# Sequence variants of a minibinder against a thioesterase

The target is a thioesterase from Pseudomonadota, possibly one domain of the full protein.

Target sequence: MRRLSRIAETLEVDVAFHDVDMMGVVWHGQYLRYLENARWALMNRIGYGFEVILASGFVWPVIECHVRYVRPARFGDRLSVQASLVEWENRLAVNYLVADARTGERVARGRTVQVAVDRGSGAMQFASPPDFLRAVRKVLAGPTEPPA

Starting minibinder: MKEIEFRKLTKEELFEFLRERLSSFEDVEDEYDEPGLEIINVGNYTIYVFQDEEGNIFLLLIKH

The predicted pose of the binder on its target:
């Protein structure tokens, strides 16, 4: 099982007809959209969402993306997409688990790694920006339960 | 110009290959407990790792 973190968020997704190929199976690329949506939900939870990033003067390109496909998902399935923040000091790394929401059976696993890049200079940052680290530390210092 | 490399690897050889190329490797080692297909995009590389039911591991590297 991939490394877990208490900094996590889960979305449930109903597989739509436009997510699938002619055989009714989710095509491989669609999982990237599921992961991205769960990551944004996670980033919003930690207070480092799109508007905060836009104001920060940094961009966060994805420099690595891993997806491991273990079982197909089909039209009509309900998926649980969990995103967990597992690195923050030098990179923004998120691990993902995609499972059947009804059975708990694993469908796919993923990981993305992002790095902060100064928008003006284009320089990749070795250490993550202080505002990102403050947001993460604030969550780590607070309650372990998600907000209602 | 694309460069293509195909290899059959032991699990140990795969981890050595990935450790040298990924920015953070430690979180992928336990993914190879079961068969599956992994697609990794890093830099100008796409890496496909296929593990079959018998545990054989095949790697295809494409440099874009």
């Amino acid at each position: 099982m991939r490394r877990l973190s208490r900094i996590a968020e889960t979305l449930e997704v109903d597989v739509a007809f436009h997510d699938v190929d002619m055989m009714g199976v989710v095509w491989h690329g669609q999982y990237l959209r599921y992961l991205e949506n769960a990551r944004w939900a996670l980033m919003n939870r930690i207070g480092y969402g799109f508007e905060v990033i836009l104001a920060s003067g940094f961009v966060w390109p994805v420099i690595e993306c891993h997806v491991r496909y273990v079982r197909p998902a089909r039209f009509g399935d309900r998926l649980s997409v969990q995103a967990s923040l597992v690195e923050w000091e030098n990179r923004l790394a998120v691990n993902y688990l995609v499972a059947d929401a009804r059975t708990g059976e694993r469908v796919a696993r993923g990981r993305t790694v992002q790095v902060a890049v100064d928008r003006g200079s284009g320089a990749m940052q070795f250490a993550s920006p202080p505002d990102f680290l403050r947001a993460v530390r604030k969550v780590l210092a607070g309650p372990t339960e998600p907000p209602a | 110009m694309k460069e293509i490399e195909f290899r059959k690897l032991t699990k140990e050889e795969l981890f050595e290959f990935l450790r040298e190329r990924l920015s953070s490797f430690e979180d992928v080692e336990d993914e190879y407990d079961e068969p599956g297909l992994e697609i990794i995009n890093v830099g100008n590389y796409t890496i496909y790792v296929f593990q079959d039911e018998e545990g054989n591991i095949f790697l295809l590297l494409i440099k874009h």

All structures and binding outcomes here are computer predictions, and none has been measured.

## 1. R21F

Arg21, in the binder's first helix, makes no steady contact with the target. Incorporating R21F is predicted to leave affinity about the same, so the starting design remains the current lead. Phe21 also stays clear of the target, although binder Glu26 now rests against target Arg3. This position probably lies too far from the interface for the swap to matter.

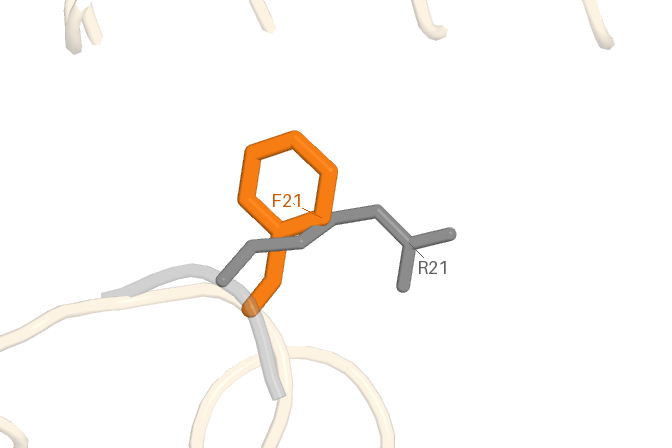
R21F has no target residue near enough to draw; in the close-ups, old side chains are gray, new ones orange and target residues blue. The close-ups each come from a single predicted structure, whose polar contacts are dashed; the text counts only contacts that most of the models share.

## 2. L22V and I40V

Binder Leu22, in a loop, lies against target Glu64 and His66, while Ile40, in the second strand, also touches His66. The predicted verdict on L22V with I40V is reduced binding, and neither is kept. Val40 still meets His66, but Val22 only grazes its former partners. Lost reach at position 22 is a plausible cause, though this variant cannot separate the two mutations.

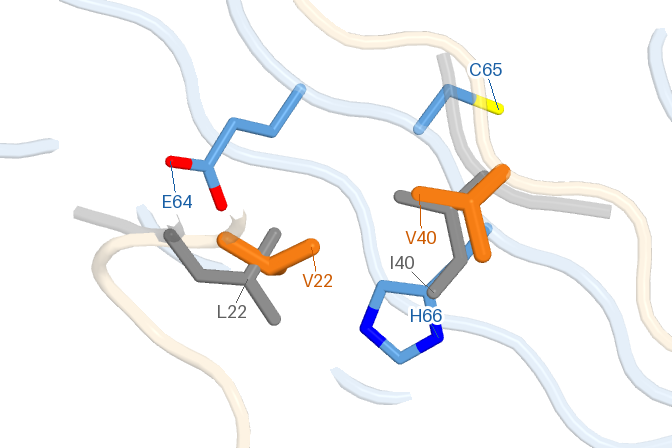
L22V and I40V beside target Glu64, Cys65 and His66.

## 3. N41P

Asn41, in the binder's second strand, forms a backbone-to-backbone hydrogen bond with target Cys65. Under N41P, computed affinity moves sharply downward, and the current lead stands. The model cannot place this variant on the target with confidence. Proline lacks an amide hydrogen and restricts the backbone, so it probably disrupts the pairing between the binder's strand and the target's.

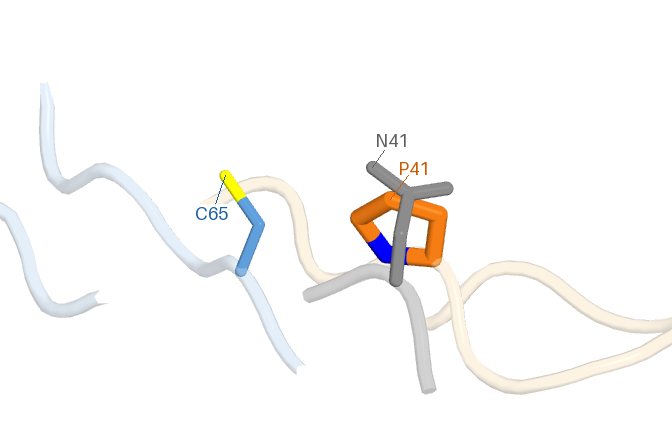
N41P next to target Cys65.

## 4. S24E and E34D

Both positions lie in binder loops. Ser24 hydrogen bonds to target Glu87 and Arg111. Glu34 makes a backbone hydrogen bond to target Arg68, rests on Val70 and forms a salt bridge with Arg71.

Incorporating S24E and E34D is expected to reduce affinity, so both are dropped. No reliable bound arrangement emerges. Glu24 might repel target Glu87, or the shorter Asp34 might fall short of its partners.

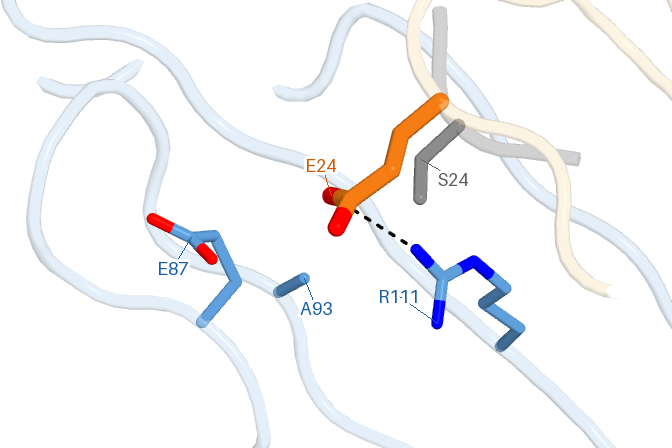
S24E with target Glu87, Ala93 and Arg111.

## 5. G36R

Gly36, at the start of the binder's second strand, only brushes target Arg68 and Tyr69. The modelled verdict on G36R is greatly reduced binding, and it is discarded. How this variant would sit on the target is uncertain. Arginine adds bulk and positive charge near target Arg68 and Arg109, and losing glycine's flexibility may also strain the entry to the strand.

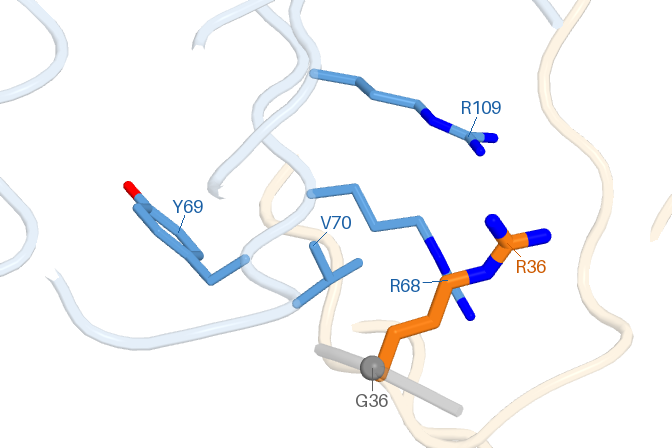
G36R, overlaid on the earlier design's bound position, with target Arg68, Tyr69, Val70 and Arg109.

## 6. I40R

Binder Ile40 presses against target His66. Under I40R, predicted affinity moves downward, and the starting design is retained. The model finds no convincing complex, so there are no new contacts to read. A compact, branched side chain probably suits both the strand and the histidine ring better than a long, charged one.

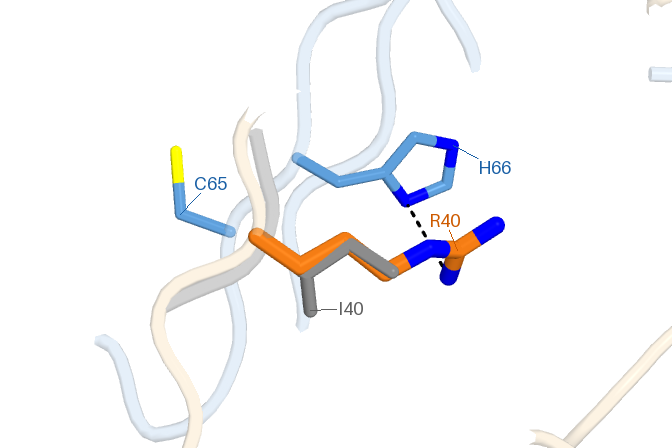
I40R alongside target Cys65 and His66.

## 7. E31W and I40V

Glu31, in the binder's second helix, touches target Arg2 and Arg109, with a salt bridge to Arg2 and a backbone hydrogen bond to Arg68. Binder Ile40 contacts target His66. Incorporating E31W and I40V is predicted to boost affinity, and this variant becomes the current lead.

Trp31 gives up the salt bridge but keeps the backbone bond and spreads across target His66, Arg68, Arg109, Gly110 and Arg111. Val40 stays on His66. Nearby, binder Val28 gains contact with His66 and Arg111, Leu22 leaves His66, and Ser23 replaces Ser24 in bonding to Arg111. A broad aromatic ring suits a surface of arginines and histidine, which could explain the gain, but neither mutation is tested alone.

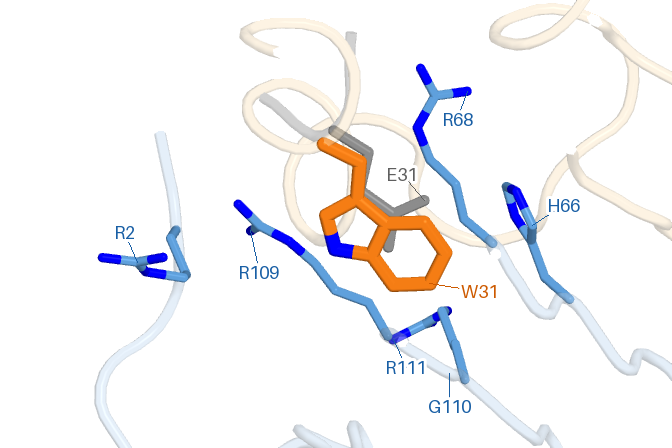
E31W among target Arg2, His66, Arg68, Arg109, Gly110 and Arg111.

## 8. L22Y and E34D

In the current lead, Leu22 rests on target Glu64. Binder Glu34 keeps its contacts with target Arg68 and Val70, and its salt bridges now go to Arg106 and Arg109. The computed verdict on L22Y with E34D is much weaker binding, and both are rejected. The variant has no dependable placement on the target. Tyrosine may crowd the loop, or aspartate may be too short for the arginines, and the blame cannot be divided.

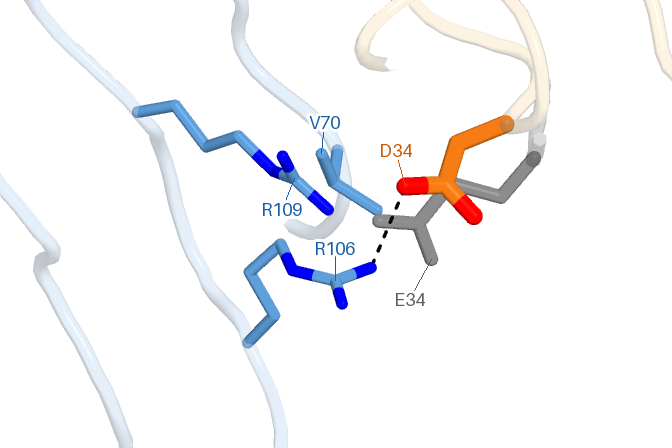
E34D near target Val70, Arg106 and Arg109.

## 9. L22Q and D27E

Binder Leu22 touches target Glu64. Asp27, in the binder's second helix, lies against target Arg111, forms a salt bridge with it and makes a backbone hydrogen bond to Asn95. Under L22Q and D27E, predicted affinity falls steeply, so the current lead is unchanged.

Gln22 merely skims target His66. Glu27 still touches Arg111, but loses the salt bridge and backbone bond and sits near the like charge of target Glu87. Binder Val28 also loses its contacts. Either mutation could have unsettled this stretch.

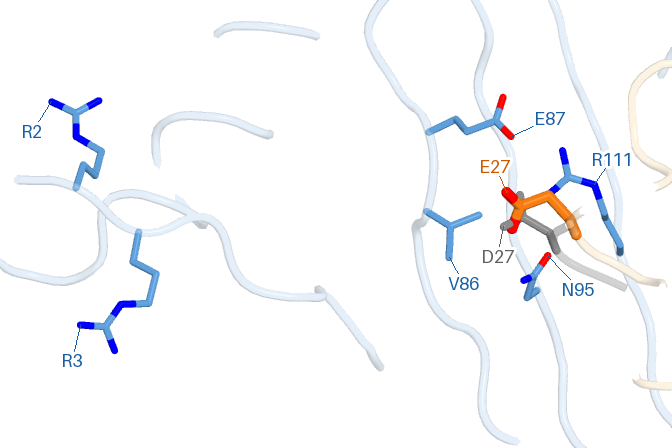
D27E with target Arg2, Arg3, Val86, Glu87, Asn95 and Arg111.

## 10. N41L

Binder Asn41 pairs with target Cys65 through the backbone. Incorporating N41L is expected to raise affinity, and the variant takes over as the current lead. Leu41 keeps the same hydrogen bond, so the contacts do not explain the gain. Leucine generally favors strands more than asparagine does and, unlike proline, retains its amide hydrogen, so it may steady the pairing.

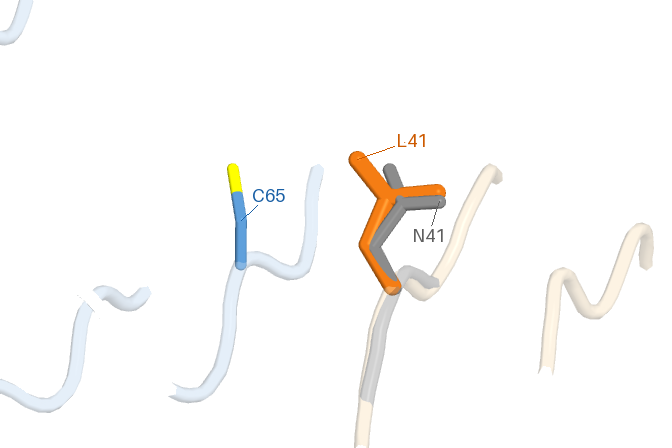
N41L next to target Cys65.

## 11. L22V

Binder Leu22 now has only glancing contact with target Glu64 and His66. The predicted verdict on L22V alone is reduced binding, and leucine stays.

Val22 actually settles against His66, so simple loss of reach is not the explanation. Its neighbors rearrange: binder Ser23 trades target Arg111 for Arg91, Ser24 bonds to Glu64, and Asp27 and Tyr32 lose hydrogen bonds to target Asn95 and His66, respectively. Leucine may matter mainly for the shape of this loop.

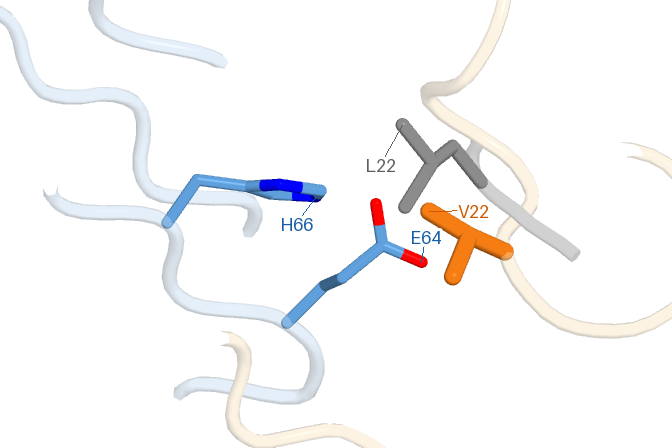
L22V beside target Glu64 and His66.

## 12. E34G

Binder Glu34 lies against target Val70 and Arg106, forms salt bridges with Arg106 and Arg109, and bonds through its backbone to Arg68. Under E34G, modelled affinity drops a long way, and the mutation is not kept.

Gly34 preserves only the backbone bond. Binder Asp33 picks up a salt bridge to Arg106, apparently without making up the loss, and Ser23 and Asp27 lose contacts with target Arg111. Glutamate probably supplies both the charge and the length this basic patch needs, while glycine may also loosen the loop.

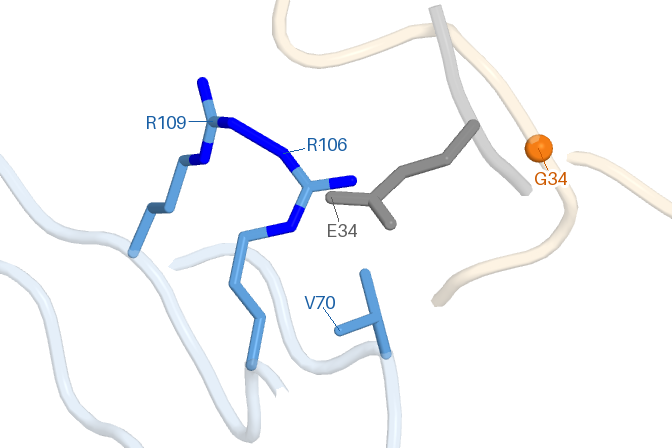
E34G with target Val70, Arg106 and Arg109.

## 13. E38S

Glu38, in the binder's second strand, touches target His66 and Arg68, hydrogen bonding to the first and forming a salt bridge with the second. Incorporating E38S is predicted to boost affinity, making this variant the current lead.

Ser38 has just a hydrogen bond to Arg68. Elsewhere, binder Leu22 settles on target Glu64 and Asp30 gains a backbone bond to Arg109, while Asp27 loses its bond to Asn95 and approaches Glu87. A smaller side chain may relieve crowding around His66 and Arg68, which binder Trp31 also contacts.

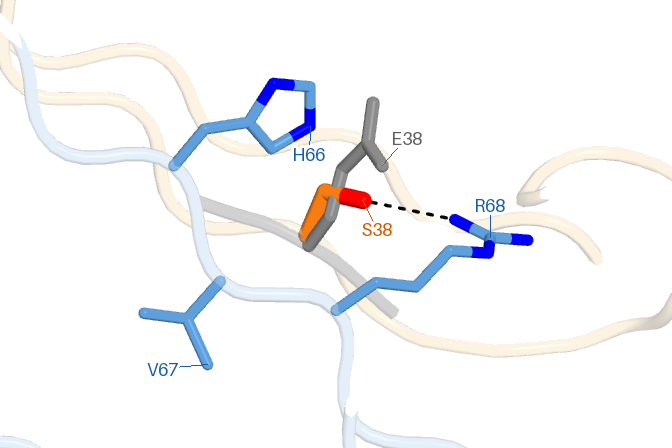
E38S facing target His66, Val67 and Arg68.

## 14. S38Q

Binder Ser38 hydrogen bonds to target Arg68. The computed verdict on S38Q is greatly reduced binding, so serine stays. Gln38 bonds to His66 and leans on Arg68, but binder Ser23, Val28 and Asp30 lose contacts with target Arg111, His66 and Arg109, respectively. Glutamine restores glutamate's bulk without its charge, and serine outperforms both, which suggests that small size matters here.

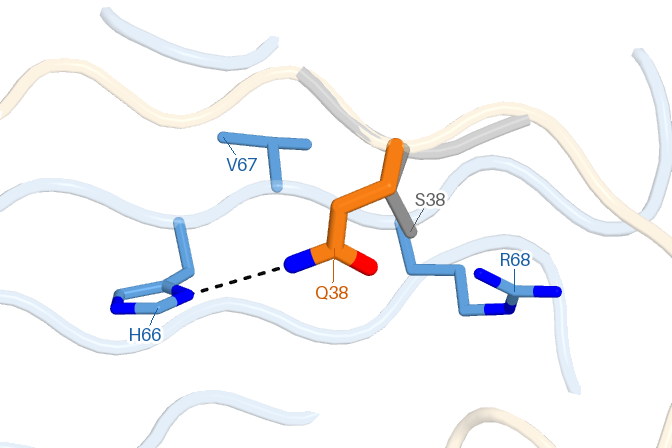
S38Q facing target His66, Val67 and Arg68.

## 15. D27W and W31D

Binder Asp27 forms a salt bridge with target Arg111 but lies close to Glu87. Binder Trp31 covers target His66 to Arg68 and Arg109 to Arg111. Under D27W and W31D, expected affinity moves downward, and the swap is not adopted.

Trp27 touches target Met1, Arg2, Arg3, Val86 and Arg111, and hydrogen bonds to Arg3 and Glu87. Asp31 forms salt bridges with Arg3 and Arg109 and holds on to Arg68, but abandons His66, Val67, Gly110 and Arg111. The ring may be worth more on the target's strands than near its possibly mobile N-terminus, though losing Asp27 could also contribute.

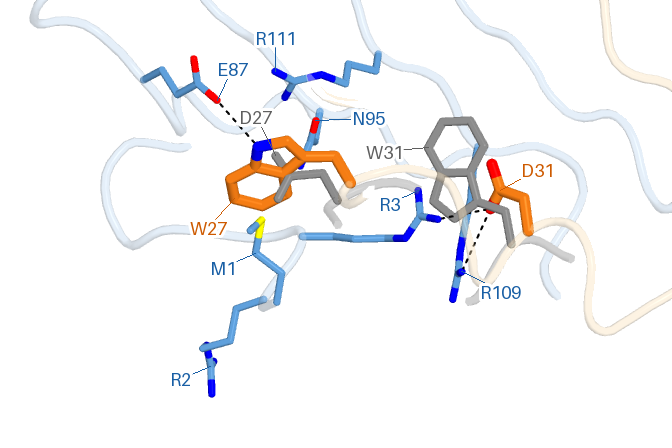
D27W and W31D with target Met1, Arg2, Arg3, Glu87, Asn95, Arg109 and Arg111.

## 16. Q51E

Gln51, in the binder's third strand, hydrogen bonds to target Arg68. Incorporating Q51E is predicted to make little difference to affinity, and the current lead is kept. Glu51 forms a salt bridge with Arg68. Binder Asp33 and Glu34 gain salt bridges to target Arg109 and Arg71, respectively, while Asp30 loses its bridge to Arg109 and Trp31 leaves Val67. These exchanges may roughly cancel.

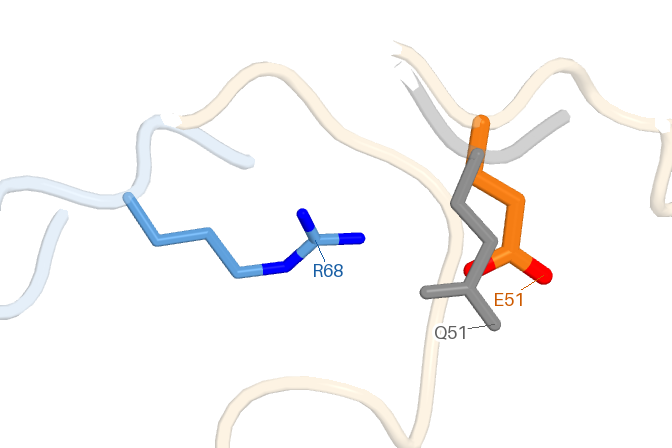
Q51E beside target Arg68.

## The final design

The best design overall is variant 13, which carries E31W, E38S, I40V and N41L. Its predicted binding is far better than that of the starting design, and its interface is modelled with confidence.

Final sequence: MKEIEFRKLTKEELFEFLRERLSSFEDVEDWYDEPGLSIVLVGNYTIYVFQDEEGNIFLLLIKH

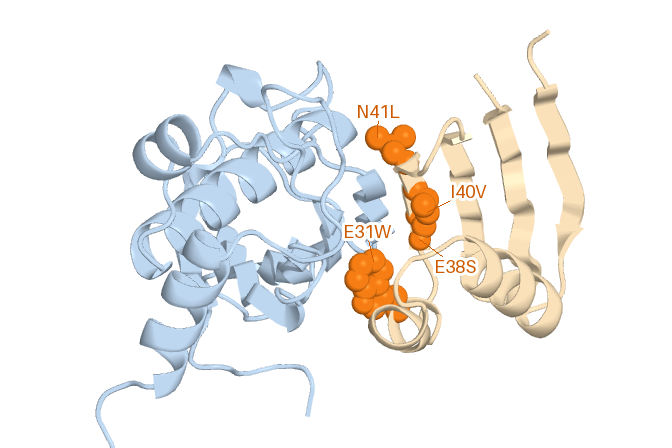
The final complex, with the target pale blue, the binder pale orange and the side chains that differ from the start as orange spheres.

## What this target wants from a binder

The predictions favor a binder strand paired with the target's, with the backbones of binder residues 37, 39 and 41 bonding to target Tyr69, Val67 and Cys65. Along this strand they favor a small serine at 38 near target Arg68, valine or isoleucine at 40 against His66, and leucine at 41, which also touches Cys65 in the final model.

Beside the strand, the favored design lays Trp31 across target His66, Arg68 and Arg109 to Arg111, although its contribution is never isolated. Binder Glu34 reaches target Arg106 and Arg109, while Asp27 and Asp30 pair with Arg111 and Arg109, respectively. Binder Leu22 and Ser23 hold the edge at target Glu64. Positions 21 and 51 tolerate the substitutions tried.

The predictions argue against proline at binder position 41, arginine at 36 or 40, glutamine at 38, valine at 22 and glycine at 34. Aspartate at 34 also fares poorly, though only in paired mutations. An extra contact or salt bridge does not guarantee better predicted binding, so each side chain is best judged together with its effect on its neighbors.